Minibinder mutations against a HicA family toxin

The binder covers a surface made of strands, neighbouring loops and one face of a helix on its target, a type II toxin-antitoxin system HicA family toxin from the Patescibacteria group. All structures and binding changes here are computed by a model, not measured at the bench.

Target sequence: MGEYADVKRKKILRMLEWLKTQSGFSVDNGGDHQWVIRHIAWKRPFPISFKHEVMNKFILKELVGKIVATGVCTKEQFDEHLK

Starting binder, 94 residues: SLAKIYLKKLIKVVKKTNKNDDYPFRALLASVFFKVNEKQKKKILKKIIKEVKKNPSKYSEPLFYSLFFAAEKIKSKELEKKLEEILEEHRKNQ

Predicted structure:
């Protein structure tokens, strides 16, 4: 079982509520059970799905990398908000 | 080869993908990109872009964002430009 192997929708939604409060971030409705995460440094929003009970770990790994790269948090700080 | 198997599966899934059900494709693409080398990523992405170009209006904007992120990850300005052109066509037909 690898990193982020069992991250459920409820935890993702909680993390998104925290992310909305961070500098440069917004979270918008992407339609069809999707959210789009925007950051002022990103050319394109990052789409995530809330249709499924468990978030795909590879999509989550991609998202974490992009969030940490903005400097708003460390990976360790991000992981605390995913609990 | 394993990369060839992944490409066939990705093409099969993208052909079944539409505005209402693009998550299986996006999840598979992300998974494959963690499993193949950089040369294989580019080859796979080229084939996917060719397929999507056949009818861009079929797909959601989030699907295009996922493809664009894949092109950025492999640092392919060529594929980024192709995707920008296709996304522009998609927006004209929405």
């Amino acid at each position: 079982m690898g990193e982020y192997a069992d991250v459920k929708r409820k935890k993702i939604l909680r993390m998104l509520e925290w992310l909305k409060t961070q500098s440069g971030f917004s979270v918008d409705n992407g339609g069809d059970h999707q959210w789009v995460i925007r950051h002022i440094a990103w050319k394109r929003p990052f789409p995530i799905s809330f249709k499924h009970e468990v978030m795909n770990k590879f999509i989550l790994k991609e998202l974490v990398g992009k969030i940490v790269a903005t400097g708003v948090c460390t990976k360790e700080q991000f992981d605390e908000h995913l609990k | 080869s394993l990369a060839k198997i992944y490409l066939k599966k990705l093409i099969k899934v993208v052909k079944k993908t539409n505005k209402n059900d693009d998550y299986p494709f996006r999840a598979l693409l992300a998974s494959v990109f963690f499993k193949v080398n950089e040369k294989q990523k580019k080859k796979i992405l080229k084939k996917i872009i060719k397929e999507v170009k056949k009818n861009p209006s079929k797909y959601s904007e989030p699907l295009f964002y996922s493809l664009f992120f894949a092109a950025e990850k492999i640092k392919s300005k060529e594929l980024e430009k192709k995707l920008e052109e296709i996304l522009e066509e998609h927006r004209k037909n929405q």

Each mutant is made from the best binder so far, the incumbent, and compared with it. Mutations always refer to the binder, and they carry forward only where stated.

1. What does D22V+L87I do, given that D22 in helix 2 grazes target Q34 and L87 in helix 5 grazes target R44? The mutant ranks lower than the starting design. The model cannot place it reliably on the target, so contacts offer no explanation, and neither mutation can be singled out.

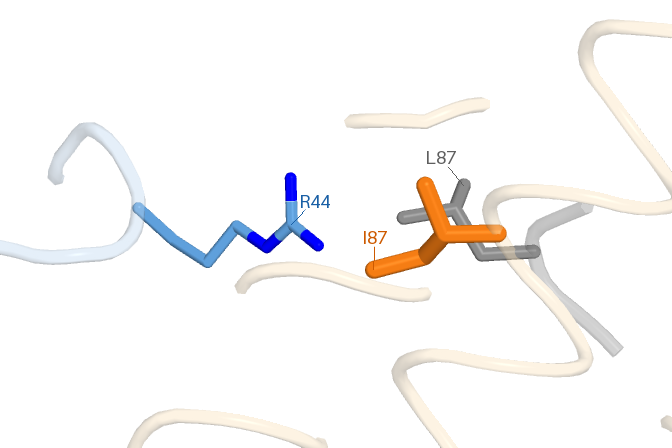
L87I beside target R44, with the old side chain gray, the new one orange and the target residue blue. These views use one predicted model apiece and draw its polar contacts as dashes; only those that persist from model to model count as bonds in the text.

2. S66 in helix 4 only brushes target P47, so how does S66F fare? It is predicted to be neutral. The ring lies against target P47 and I59, and binder K73 meets target E62, but binder R26 loses its hydrogen bond to the target's P47 backbone. These changes may cancel.

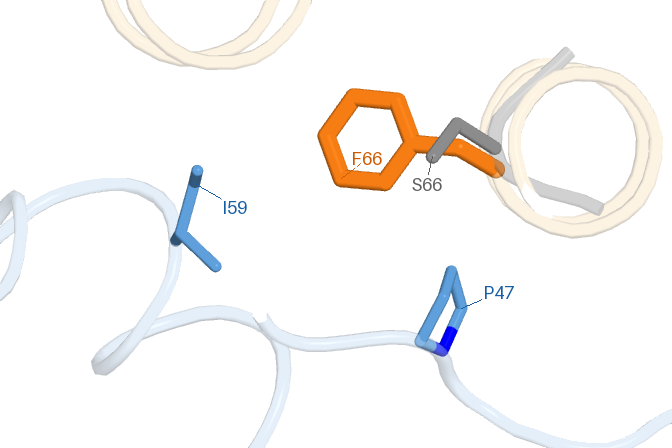
S66F with target P47 and I59.

3. Loop residue D21 just reaches target K51; what comes of lengthening it with D21E? The ranking hardly moves. Glutamate forms a salt bridge with K51, but such a pair between two loops may be too mobile to add much.

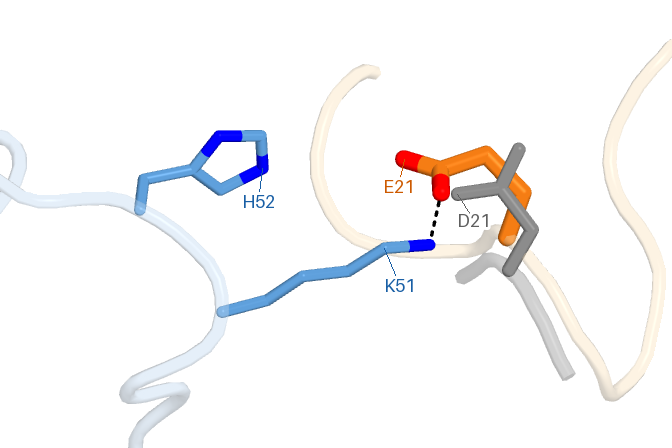
D21E near target K51 and H52.

4. What happens with P62F, where the proline in helix 4 rests on target Q34 and P47? The mutation is predicted to strengthen binding and enters the incumbent. Phenylalanine keeps both partners and adds target G30 and V36, while binder F68 and L87 settle against target K43 and R44, respectively. The broad ring probably covers the strand surface more fully than proline can.

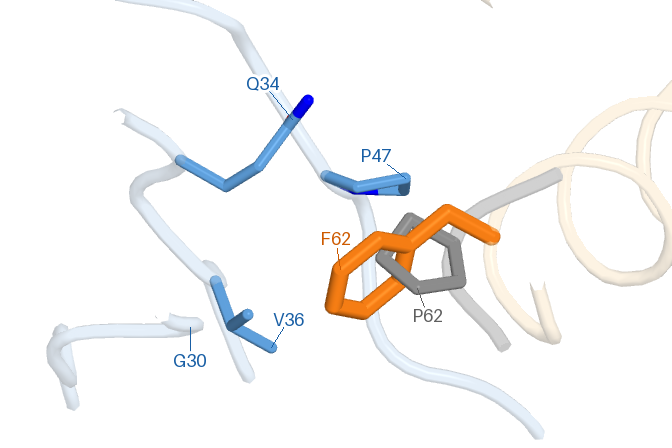
P62F with target G30, Q34, V36 and P47.

5. Y65 in helix 4 lies across target R44, P45 and P47; how does Y65D compare? It is predicted to be tolerated, without gain, and is not kept. Aspartate still touches both prolines, and both it and binder E61 form salt bridges with R44. Charge pairing seems to make up for the missing ring.

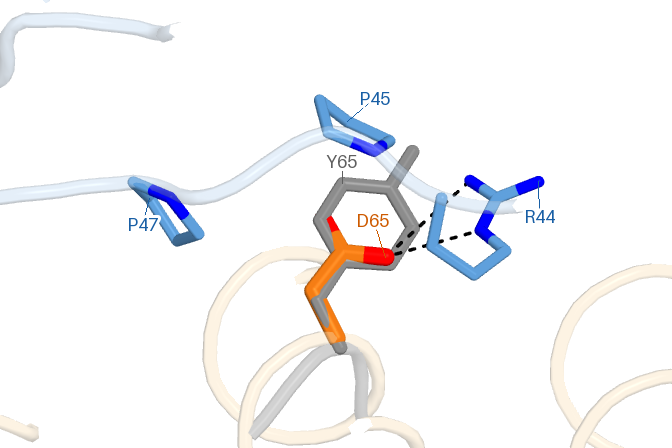
Y65D with target R44, P45 and P47.

6. What if Y65K puts a positive charge on that same tyrosine's patch? This mutant is far less likely to bind, by the model. No dependable bound arrangement emerges. Repulsion from target R44 is a plausible cause, since aspartate shows that the ring itself is dispensable.

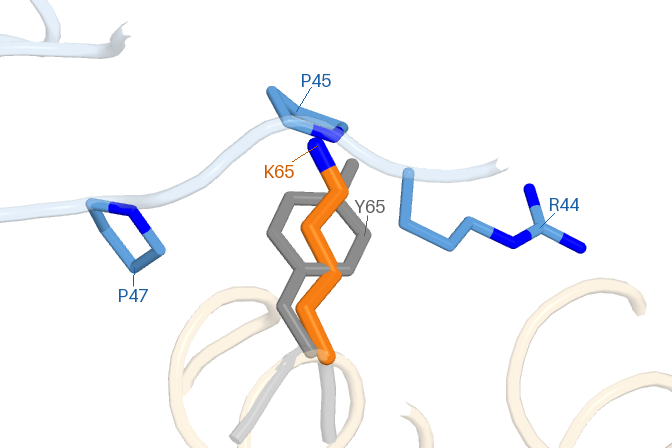
Y65K, laid onto the earlier design's pose, with target R44, P45 and P47.

7. E72 in helix 4 forms a salt bridge with target K66; what follows from shortening it with E72D? The mutant ranks about level with the incumbent. The bridge survives, and binder F69 picks up a contact with target W42. Either acid apparently reaches the lysine.

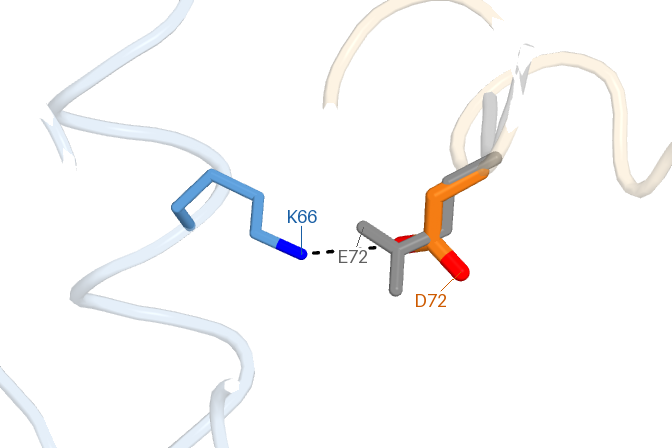
E72D beside target K66.

8. How does Y65M+E72N fare, replacing both the ring on target R44, P45 and P47 and the acid paired with target K66? It is predicted to be severely damaging. Methionine touches the prolines but not R44, asparagine offers K66 only a hydrogen bond, and binder Y23 loses contact with target I59. A looser hold on the two basic residues may be responsible, though each mutation's share is unknown.

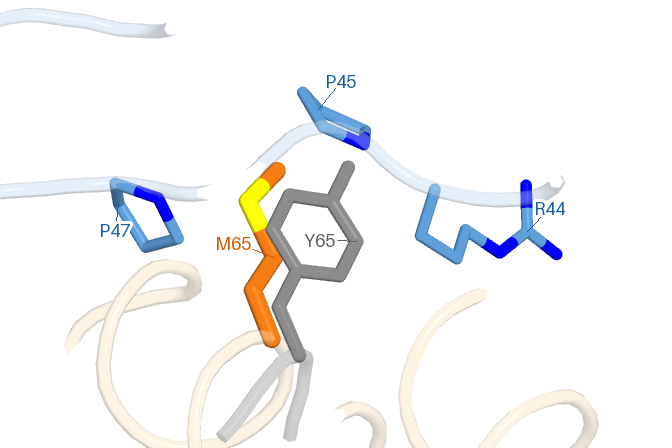
Y65M with target R44, P45 and P47.

9. A70 in helix 4 has no lasting target contact, while Y65 covers target R44, P45 and P47; what does Y65D+A70K do? It ranks higher, and both mutations carry forward. Aspartate keeps the tyrosine's partners and forms a salt bridge with R44, while lysine makes one with target E62, although binder Y23 leaves target I59. Because Y65D alone is neutral on the same incumbent, the new lysine likely supplies the gain, alone or together with the aspartate.

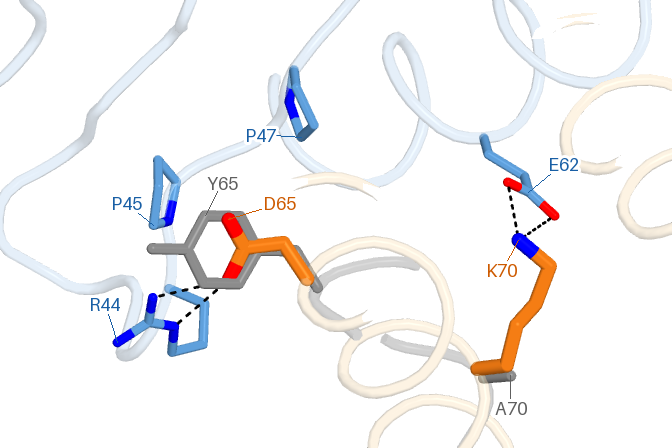
Y65D+A70K with target R44, P45, P47 and E62.

10. Does D22Q matter, given the aspartate's marginal contact with target Q34? The prediction is neutral. Glutamine finds no regular partner. Binder R26 trades its hydrogen bond to Q34 for packing against target P47, and binder F34 slips off target E62, shifts that appear to cost little overall.

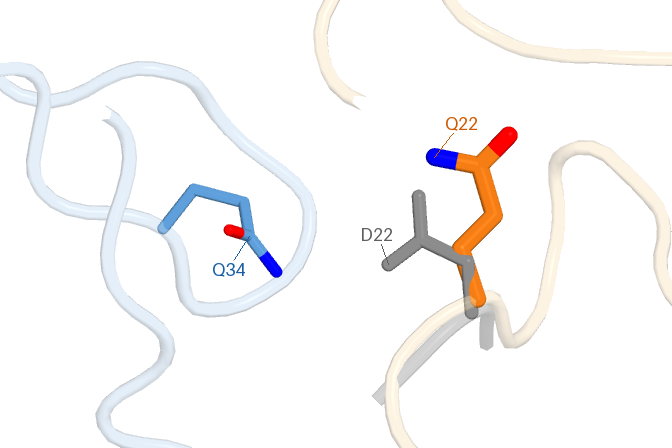
D22Q near target Q34.

11. Binder F34 in helix 2 sits against F58, K61 and E62 of the target helix; what is the effect of F34K? It is predicted to weaken binding. Lysine retains only F58, and binder A30 loses target I59. A flexible, charged chain probably covers this helix face less well than a flat hydrophobic ring.

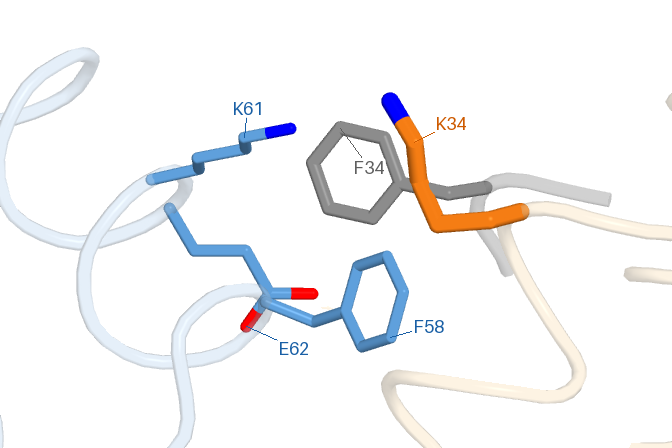
F34K with target F58, K61 and E62.

12. Binder F69 in helix 4 sits against target P45, F46 and K66; what is the effect of F69N? It is predicted to be beneficial and joins the incumbent. Asparagine gives up that packing for a hydrogen bond to the P45 backbone, and binder F34 loses contact with target E62. Satisfying a backbone polar group may be worth more here than covering it with a ring.

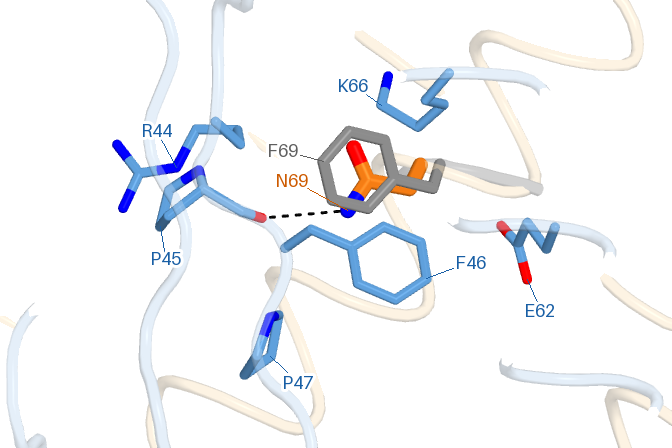
F69N among target R44, P45, F46, P47, E62 and K66.

13. Binder K70 pairs with target E62, and binder E72 with target K66; what happens when K70E+E72R reverses both charges? The mutant ranks far lower. The new glutamate lies near E62, and the arginine presses against target K43, which loses its salt bridge to binder E80. Turning attractions into repulsions likely explains the drop, even though binder K77 no longer crowds K43. The two mutations' effects cannot be separated.

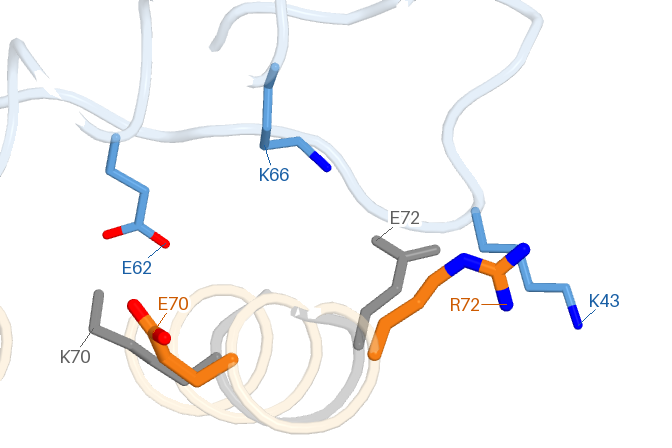
K70E+E72R with target K43, E62 and K66.

14. Binder D65 now pairs with target R44 and touches target P45 and P47; how does D65W compare? It is predicted to be tolerated but no better. Tryptophan spreads over all three and target V36, while the salt bridges to R44 from this position and binder E61 disappear. Aromatic packing and charge pairing again look interchangeable here.

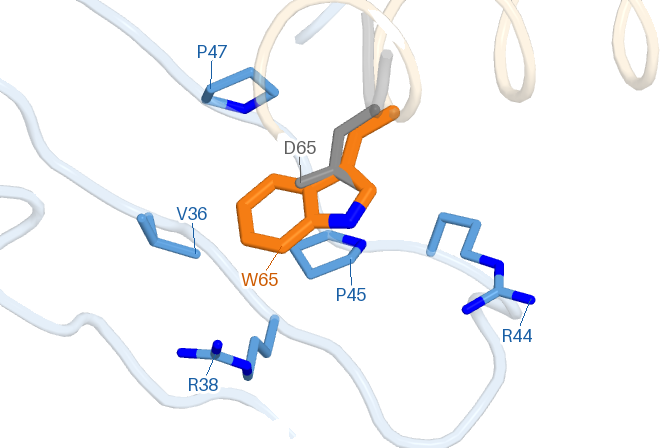
D65W with target V36, R38, R44, P45 and P47.

15. Y23 in helix 2 rests on target S49 and H52 and hydrogen-bonds to the target's N56 backbone, while D65 pairs with target R44; what does Y23L+D65Y bring? The combination is predicted to be deleterious. Leucine touches target S49 and F50 but makes no hydrogen bond, and the restored tyrosine covers target R44, P45 and P47. Binder R26 loses its hydrogen bonds to target Q34 and P47, and binder E61 its bridge to R44. Y23L is the likelier cause, since tyrosine and aspartate at 65 rank alike in an earlier background, but it is not tested alone.

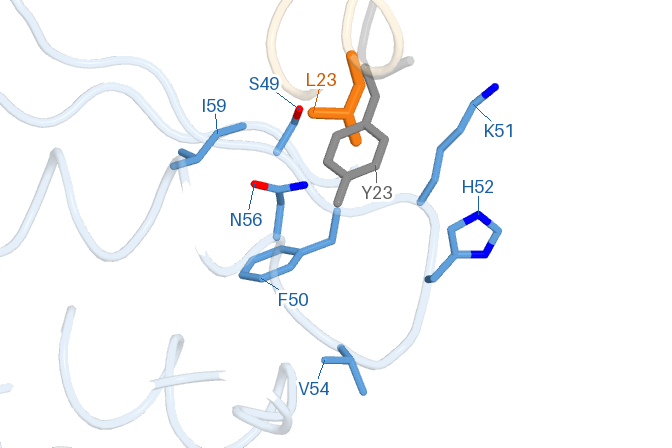
Y23L with target S49, F50, H52, N56 and their neighbours.

16. E80 in helix 5 forms a salt bridge with target K43; where does E80S rank? It ranks below the incumbent. Serine makes no persistent contact, and the bridge from binder D21 to target K51 also goes. Binder K77 is no longer close to K43, but the loss of that target lysine's acidic partner probably outweighs this relief.

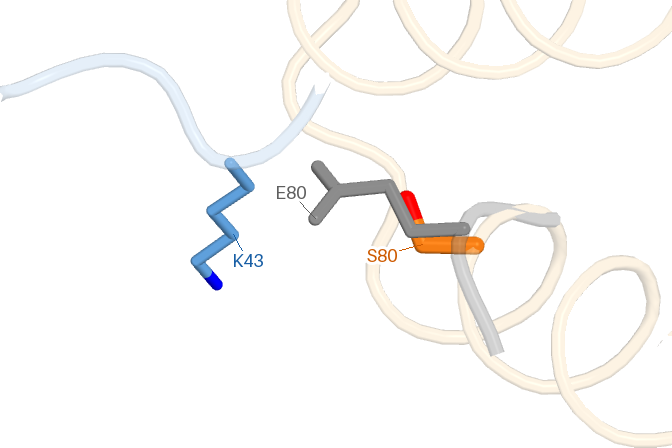
E80S beside target K43.

17. K77 in helix 5 lies near the like charge of target K43; what does K77H change? Predicted binding stays about the same. Histidine has no settled target contact, and binder D21 again loses target K51. Either the repulsion is mild or the lost bridge offsets its removal.

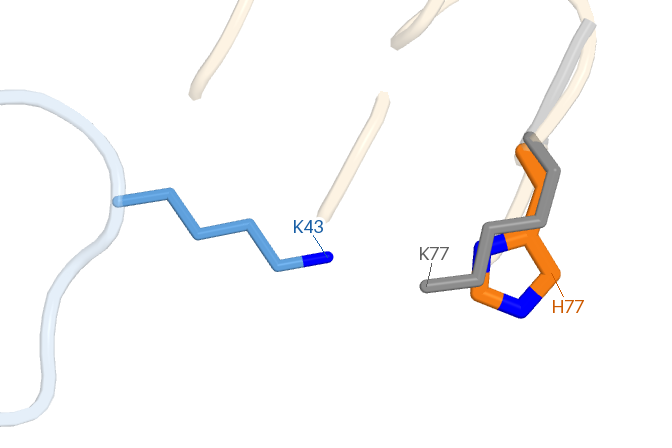
K77H beside target K43.

The best design is mutant 12, which carries P62F+Y65D+F69N+A70K. It ranks far higher than the start, and its interface is predicted with confidence.

Final sequence: SLAKIYLKKLIKVVKKTNKNDDYPFRALLASVFFKVNEKQKKKILKKIIKEVKKNPSKYSEFLFDSLFNKAEKIKSKELEKKLEEILEEHRKNQ

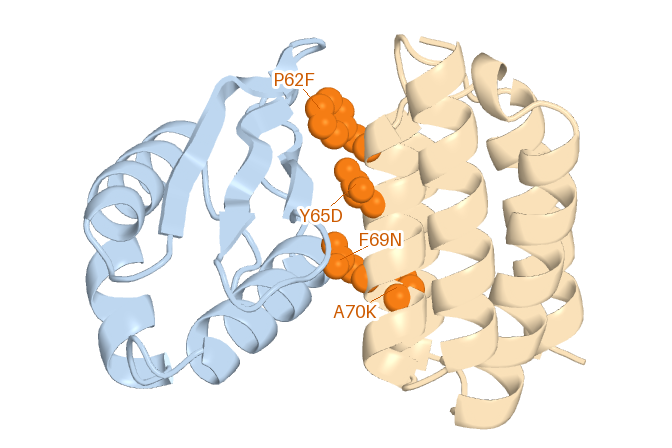
The whole final complex, with the target pale blue, the binder pale orange and the side chains that differ from the start as orange spheres.

The predictions favor a binder whose helices 2 and 4 carry the interface. On helix 2, they favor keeping F34 against the target helix around F58 and, less certainly, Y23 with its hydrogen bond to the target's N56 backbone. On helix 4, they favor an aromatic ring at 62 over target V36 and P47, and a small amide at 69 for the target's P45 backbone. Binder position 65 can engage target R44 with either an acid or an aromatic ring.

Around these contacts, the model prefers complementary charges: a base at binder 70 for target E62, an acid at binder 72 for target K66, and an acid at binder 80 for target K43. It disfavors lysine at binder 34 or 65 and the joint reversal of the charges at 70 and 72. Extra contacts alone, as with S66F or D21E, are not enough to raise predicted binding.